Interviewer: The target is a DUF2007 domain-containing protein from Alphaproteobacteria: MKEVLRTNDPVKLSYAQSLLRDADIEPIVLDQGMSSMYGGGLPMIRARIMVIDEDAWRAGELLAELREDEA

The starting binder is a nanobody, numbered sequentially along its chain: QVQLVESGGGLVQVGGSLRLSCVVSGSVSSPRPMGWYRQAPGKRREMVADILSDGSTYYAGSVKGRFTISRDNAKKTSYLQMNNVKPEDTGVYYCRLVSYSTYWGQGTQVTVSS

Modelled complex:
């Protein structure tokens, strides 16, 4: 499993999952409950989207422009 | 072979409107996600709007309520209606199609002037 997106923005999270599924890539979301509990705006705890290793390159390509942590 | 051609870019006054078009050439067997992305000089390319296979739409927070994405499947065309434009909307706008592979257009320049 590889992480392809980390965000506390619920719109980005929803969009990313829908886009991956439309591309036949199954997303697995971790820490979403913790992010929701803090209102989704706290940068300390962010939901993570994971995919199987086989899908990681394409998922990363699809989501590249959504990443928050790149300089 | 799939190709994307953007058009409709140009100079627009602050508060004005502009409509971008992206035409897909080649065979696409079903509606696929078509998105608009933009890149300002010195910044990374960011998502502006996307329309998914089922017609669901998503917008960046900075454009929600001002921009509208739509698609005409018969014409294989995606549209971005840009209303109430601001200086921060200046950049190169790219069309993206998600099919078996990801396809990008060459981009069209939008410049917002005061």
């Amino acid at each position: 499993m590889k992480e392809v997106l980390r965000t506390n923005d619920p719109v980005k999270l929803s969009y990313a999952q829908s886009l991956l599924r439309d591309a036949d890539i199954e997303p697995i979301v971790l820490d979403q409950g913790m992010s929701s509990m803090y209102g989704g705006g706290l940068p300390m705890i962010r939901a993570r989207i994971m995919v199987i290793d086989e899908d990681a390159w394409r998922a990363g390509e699809l989501l590249a422009e959504l990443r928050e942590d790149e300089a | 072979q799939v190709q994307l051609v953007e058009s409709g870019g140009g100079l627009v006054q602050v508060g004005g409107s502009l409509r971008l078009s992206c035409v897909v050439s080649g065979s696409v067997s079903s509606p696929r996600p078509m998105g608009w992305y933009r890149q300002a000089p010195g910044k990374r390319r960011e998502m502006v709007a996307d329309i998914l296979s089922d017609g669901s739409t998503y917008y960046a927070g900075s454009v929600k309520g001002r921009f509208t994405i739509s698609r005409d499947n018969a014409k294989k065309t995606s549209y971005l209606q840009m209303n109430n434009v601001k200086p921060e909307d200046t950049g190169v706008y790219y069309c993206r199609l998600v099919s078996y592979s990801t396809y990008w257009g060459q981009g069209t320049q939008v410049t917002v002037s005061s």

Designer: The structures and binding effects are all computed, not measured, and may be mistaken.

Interviewer: What's the binding verdict on the first trial, D50->V + Y58->H in the binder?

Designer: Unfavorable: much weaker predicted binding. In the starting design, our reference for now, both CDR2 residues lie against the target's Y15. D50 hydrogen-bonds to it, while Y58 also touches target S14 and hydrogen-bonds to S18. The variant has no reliable docked structure, and the blame can't be divided between the mutations.

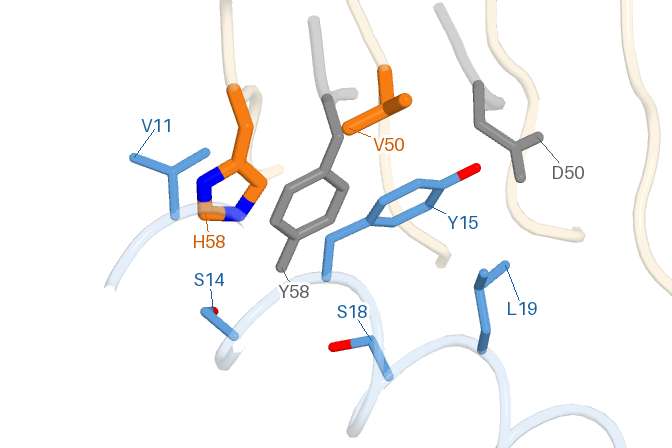
D50->V + Y58->H near target S14, Y15 and S18, with old side chains gray, new ones orange and target residues blue. Each close-up shows one of several predicted models, with close polar atoms joined by dashes; the description keeps to bonds found in a majority of the models.

Interviewer: Is Y58->A better, worse, or the same as the reference?

Designer: Far worse, by prediction. Alanine removes both the ring that rests on target S14 and Y15 and the hydroxyl that bonds to S18, and no convincing complex emerges. A methyl group is probably too small to cover that stretch of helix.

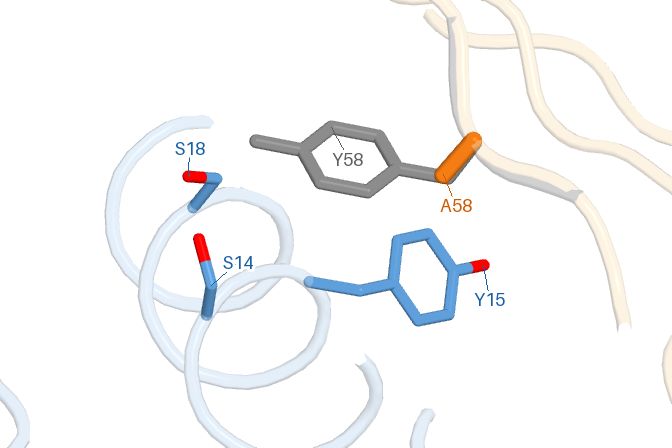
Y58->A laid onto the reference pose, beside target S14, Y15 and S18.

Interviewer: Is binding diminished in the T102->I variant?

Designer: Yes, predicted binding is greatly diminished. T102, in CDR3, hydrogen-bonds to the target's R58 and E61. Isoleucine is bulkier and has no hydroxyl, but the variant's placement is too uncertain to show which difference matters.

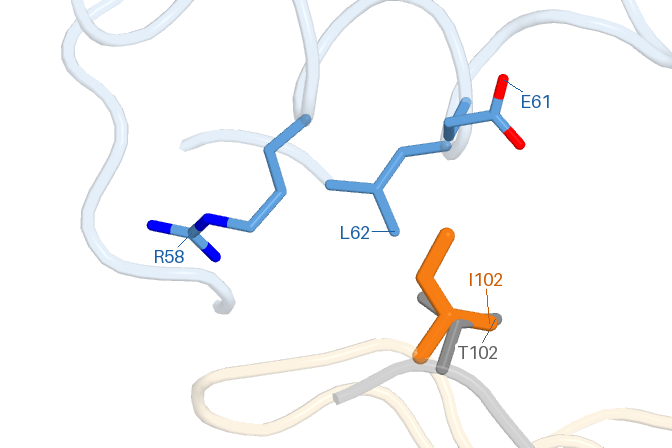
T102->I with target R58, E61 and L62.

Interviewer: Suppose we introduce Y58->F. What happens to binding?

Designer: Predicted binding increases, and this variant becomes the reference. Phenylalanine gives up the hydrogen bond to target S18 and packs against that residue instead, while staying on S14 and Y15. I infer that the ring is the useful part, and that a hydroxyl here may not repay the cost of shedding its water.

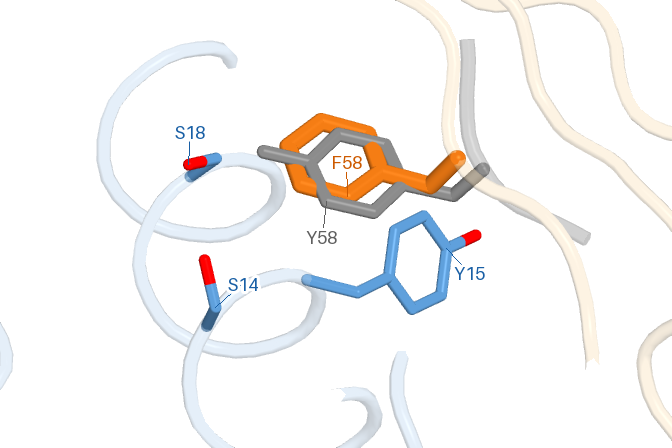
Y58->F with target S14, Y15 and S18.

Interviewer: Is binding impaired by D54->T?

Designer: Yes, severely, according to the prediction. D54 in CDR2 has no consistent contact with the target, yet the threonine variant finds no dependable binding position. The contacts don't explain this. An effect on the loop's shape is only a guess.

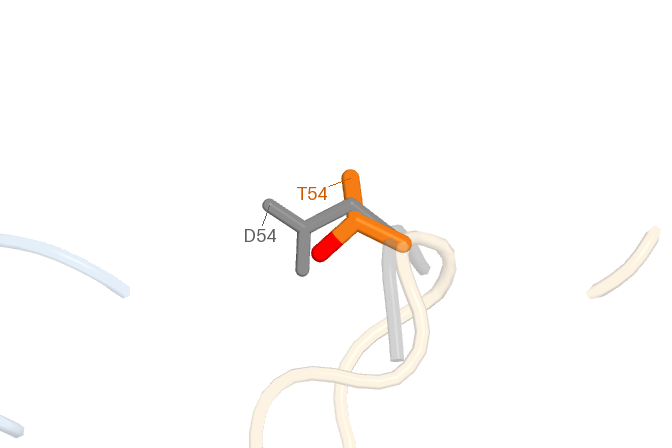
D54->T laid onto the reference pose, with no target residue near enough to draw.

Interviewer: What's the verdict on V98->Y?

Designer: Unfavorable: much weaker modelled binding. V98 in CDR3 sits against the target's L62. Tyrosine touches both L62 and L19, but the nanobody docks differently. The large ring may not fit the original arrangement, so reaching more of the target need not be a gain.

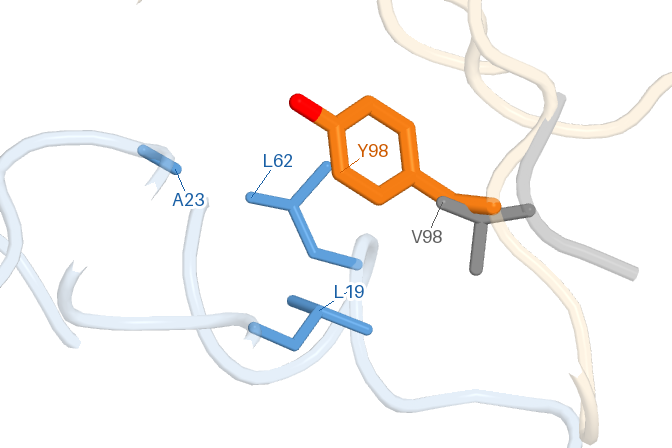
V98->Y with target L19, A23 and L62, the old binder laid onto the new pose.

Interviewer: Is S99->G + Y100->F better, worse, or the same?

Designer: Worse, in the prediction. Both CDR3 residues hydrogen-bond to target R58 through their backbones. G99 keeps its bond, but F100 only grazes R58. Either glycine's flexibility or the altered ring could shift the loop, since even a backbone contact depends on the side chains around it.

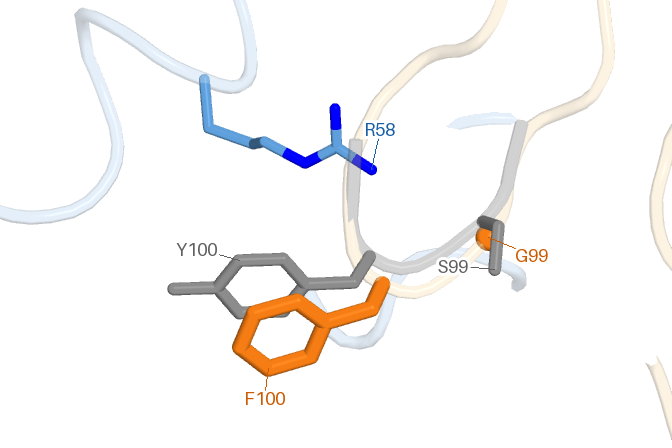
S99->G + Y100->F with target R58.

Interviewer: Is binding diminished with S53->T?

Designer: Yes, it is predicted to diminish. S53 in CDR2 holds target D22 through both its backbone and its hydroxyl. Threonine retains only the side-chain bond, and elsewhere the binder's T102 loses its bond to target R58. The added methyl may disturb a close fit around D22.

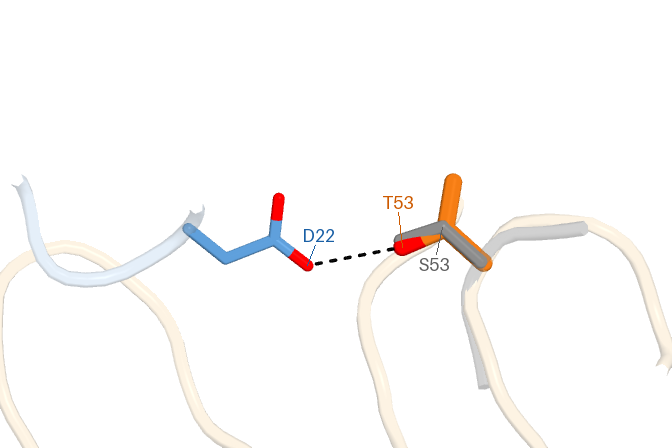
S53->T with target D22, the old binder laid onto the new pose.

Interviewer: What happens to binding if L52->T goes in?

Designer: Computed binding decreases sharply. L52 in CDR2 nestles against target S18 and L19, and with threonine there is no trustworthy bound arrangement. A shorter, more polar side chain probably can't replace leucine's hydrophobic packing.

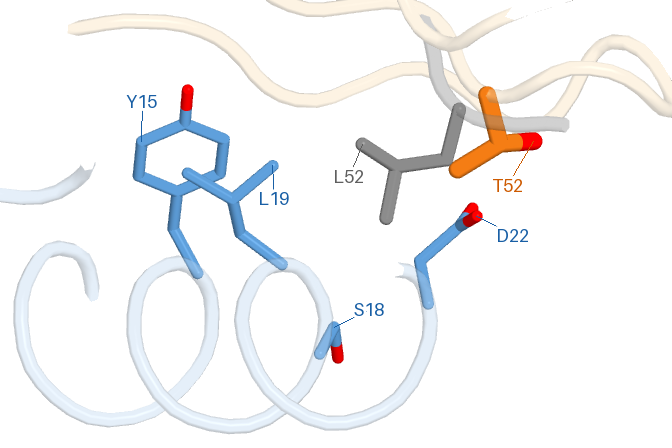
L52->T laid onto the reference pose, near target Y15, S18, L19 and D22.

Interviewer: Is binding impaired by Y100->R + T102->L?

Designer: Not at all; predicted binding is enhanced, and both mutations join the reference. R100 keeps the backbone bond to target R58. L102 trades threonine's hydrogen bonds to target R58 and E61 for packing against E61 and L62, while the binder's R96 loses its bond to target Y15. Leucine may suit the hydrocarbon parts of its neighbors, and arginine may suit an acidic target, but neither mutation can take the credit alone.

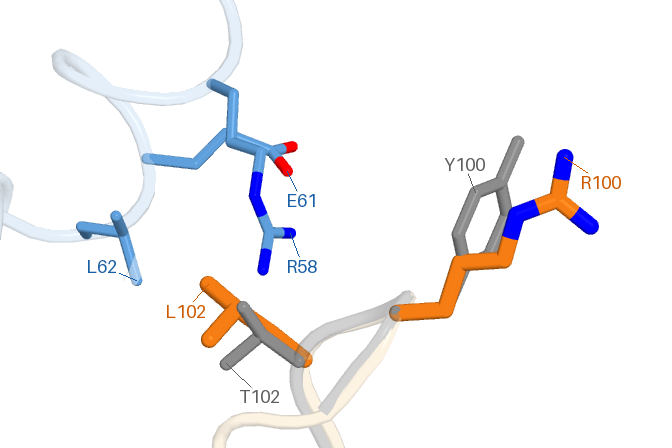
Y100->R + T102->L with target R58, E61 and L62.

Interviewer: What's the binding verdict on L52->F?

Designer: Unfavorable: binding is expected to be far weaker. Leucine fits against target S18 and L19, whereas phenylalanine leaves the docking unresolved. Since threonine fails too, this spot seems to need leucine's size and shape as well as its hydrophobicity.

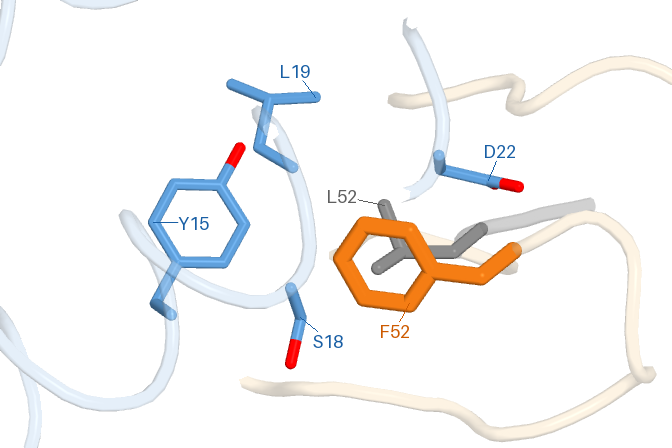
L52->F with target Y15, S18, L19 and D22.

Interviewer: How does D54->E + F58->Y compare with the reference: better, worse, or the same?

Designer: Far worse, as modelled. D54 only brushes target D22, but the longer glutamate brings its negative charge close to it, and the binder's R32 loses its salt bridge to D22. Meanwhile the ring at 58 exchanges target S14 and S18 for V11, keeping Y15. Charge repulsion and the shifted ring could both contribute.

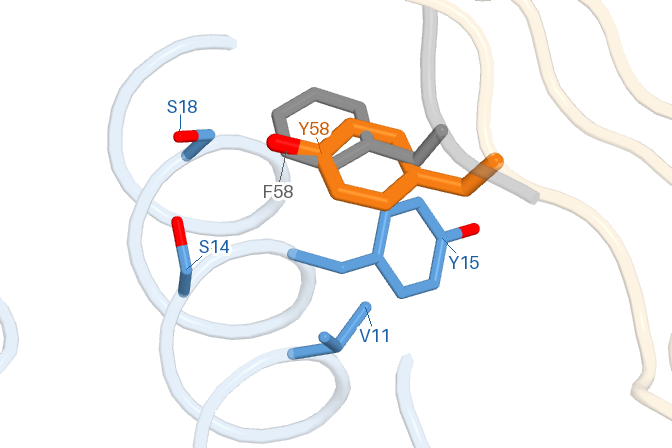
F58->Y with target V11, S14, Y15 and S18.

Interviewer: Is binding diminished in the V98->E variant?

Designer: Yes, the prediction is a steep loss, with no credible bound pose. Valine gives target L62 a small nonpolar partner. Glutamate would put a charge beside that leucine, on a target already rich in acidic residues, which is likely to be costly.

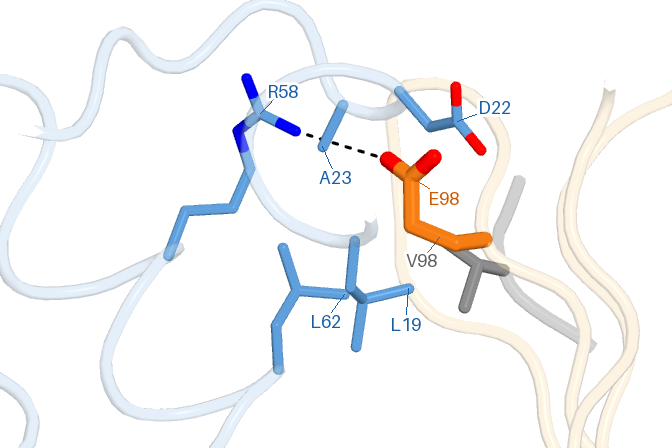
V98->E with target L19, D22, R58 and L62.

Interviewer: Say we introduce S53->R + R100->H. What happens?

Designer: Predicted binding decreases greatly. R53 keeps the backbone bond to target D22 and leans against it, but serine's side-chain bond is gone. The binder also loses R32's salt bridge to D22 and F58's contact with target S18. H100 preserves the backbone bond to target R58. That points toward crowding at 53, though the mutations aren't tested separately.

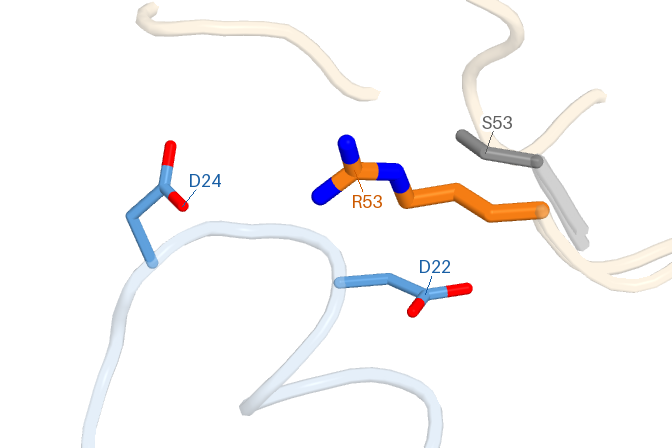
S53->R with target D22 and D24.

Interviewer: Is binding impaired by F58->Y alone?

Designer: Yes, modelled binding is impaired. Phenylalanine covers target S14, Y15 and S18, while tyrosine shifts to V11, K12 and Y15, again suggesting that the ring sits better without a hydroxyl. The loss is smaller than with D54->E + F58->Y, which implies that glutamate adds harm in that pair.

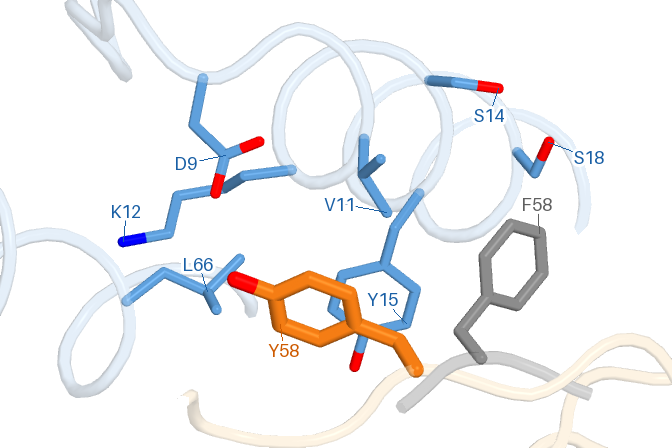
F58->Y with target V11, K12, S14, Y15 and S18.

Interviewer: And the verdict on F58->Q?

Designer: Unfavorable: much weaker computed binding, and no clear placement on the target. Glutamine is flexible and polar, and presumably can't supply the flat surface that phenylalanine lays over target S14, Y15 and S18.

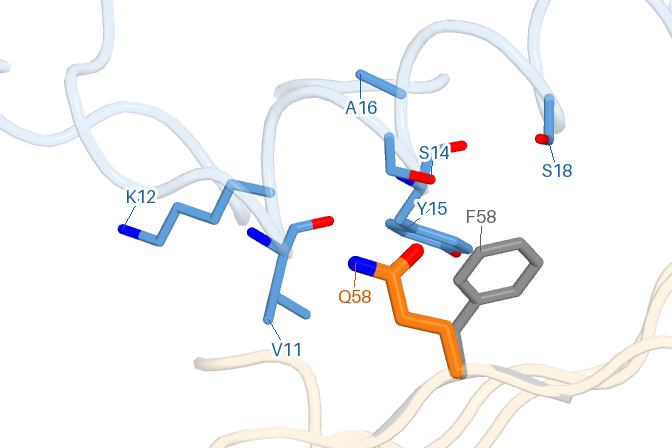
F58->Q laid onto the reference pose, near target V11, S14, Y15 and S18.

Interviewer: Is L102->V better, worse, or the same?

Designer: Better, by prediction, so valine enters the reference. Leucine touches target E61 and L62, and valine only E61. In the binder's framework, R44 gains a hydrogen bond to the backbone of target R67, while M47 loses contact with target L66. A smaller side chain may let the nanobody settle differently. The contacts don't explain why the similar isoleucine fares so badly, though that trial has other residues at 58 and 100.

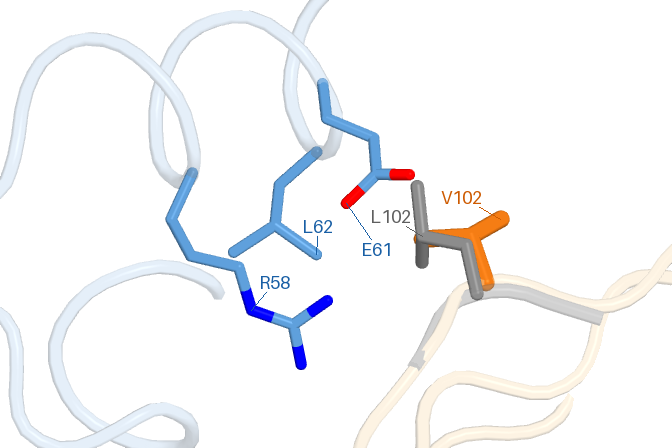
L102->V with target R58, E61 and L62.

Interviewer: Is binding diminished with D50->I?

Designer: Yes, it is expected to fall drastically. D50 both touches and hydrogen-bonds to target Y15, and the isoleucine variant can't be placed with any certainty. A nonpolar side chain can't accept a bond from the tyrosine hydroxyl, which may also matter in the trial containing D50->V.

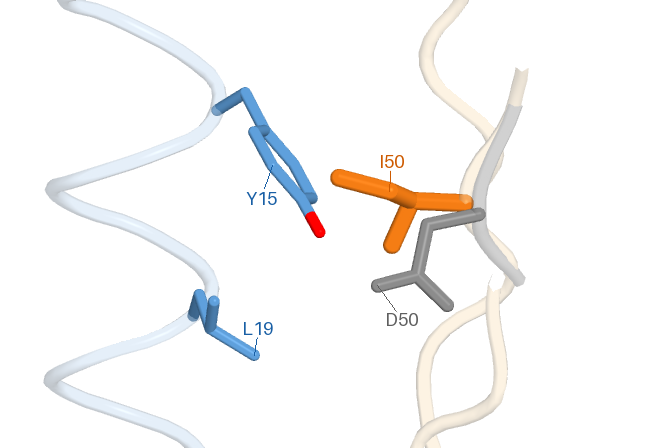
D50->I laid onto the reference pose, beside target Y15 and L19.

Interviewer: What happens to binding with D50->E?

Designer: Predicted binding decreases sharply. Glutamate keeps both the hydrogen bond and the packing with target Y15, but the binder's R32 loses its salt bridge to target D22. The extra length may displace the rest of the interface, so reach appears to matter as well as charge.

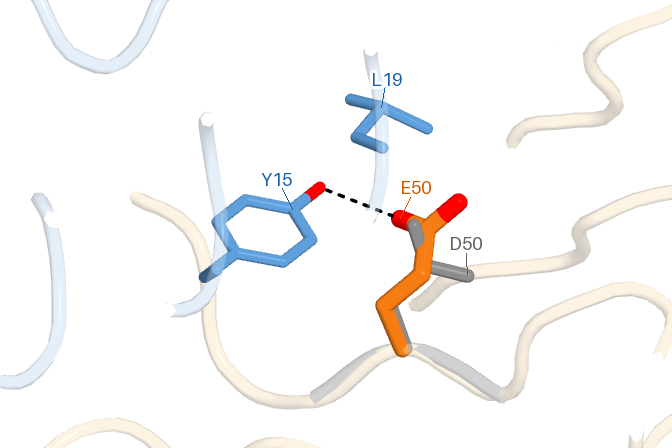
D50->E with target Y15 and L19.

Interviewer: Which design comes out best overall?

Designer: The one carrying Y58->F + Y100->R + T102->V. It is predicted to bind far better than the start, with moderate confidence in its interface: QVQLVESGGGLVQVGGSLRLSCVVSGSVSSPRPMGWYRQAPGKRREMVADILSDGSTFYAGSVKGRFTISRDNAKKTSYLQMNNVKPEDTGVYYCRLVSRSVYWGQGTQVTVSS

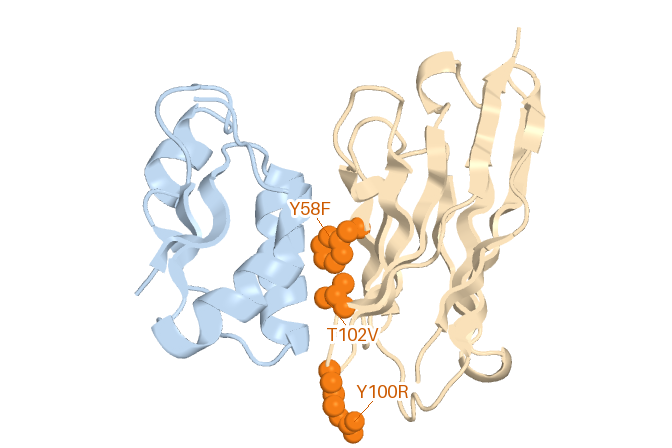
The whole final complex, with the target pale blue, the binder pale orange and the side chains that differ from the start as orange spheres.

Interviewer: So what does this target want from a binder?

Designer: Along the target helix from S14 to D22, the predictions favor a closely fitted CDR2: aspartate at 50 to bond with Y15, leucine at 52 against S18 and L19, serine at 53 to hold D22, and phenylalanine at 58 across S14, Y15 and S18. They also favor leaving the binder's D54 alone and preserving its R32 salt bridge to D22, whose loss accompanies several large setbacks.

On the helix bearing target R58, E61 and L62, they favor compact nonpolar side chains in CDR3, with valine at both 98 and 102, plus backbone bonds to R58 from 99 and 100. Arginine at 100 is carried along without its own contribution being isolated. The binder's framework residues Y37, R45 and W104 meet target E65 in the model, but no trial tests them.

The predictions argue against a nonpolar or longer side chain at 50, extra bulk at 52, 53 or 98, a small polar residue at 52, and negative charge brought near target D22 or L62. At binder position 58, they disfavor both removing the ring and restoring its hydroxyl.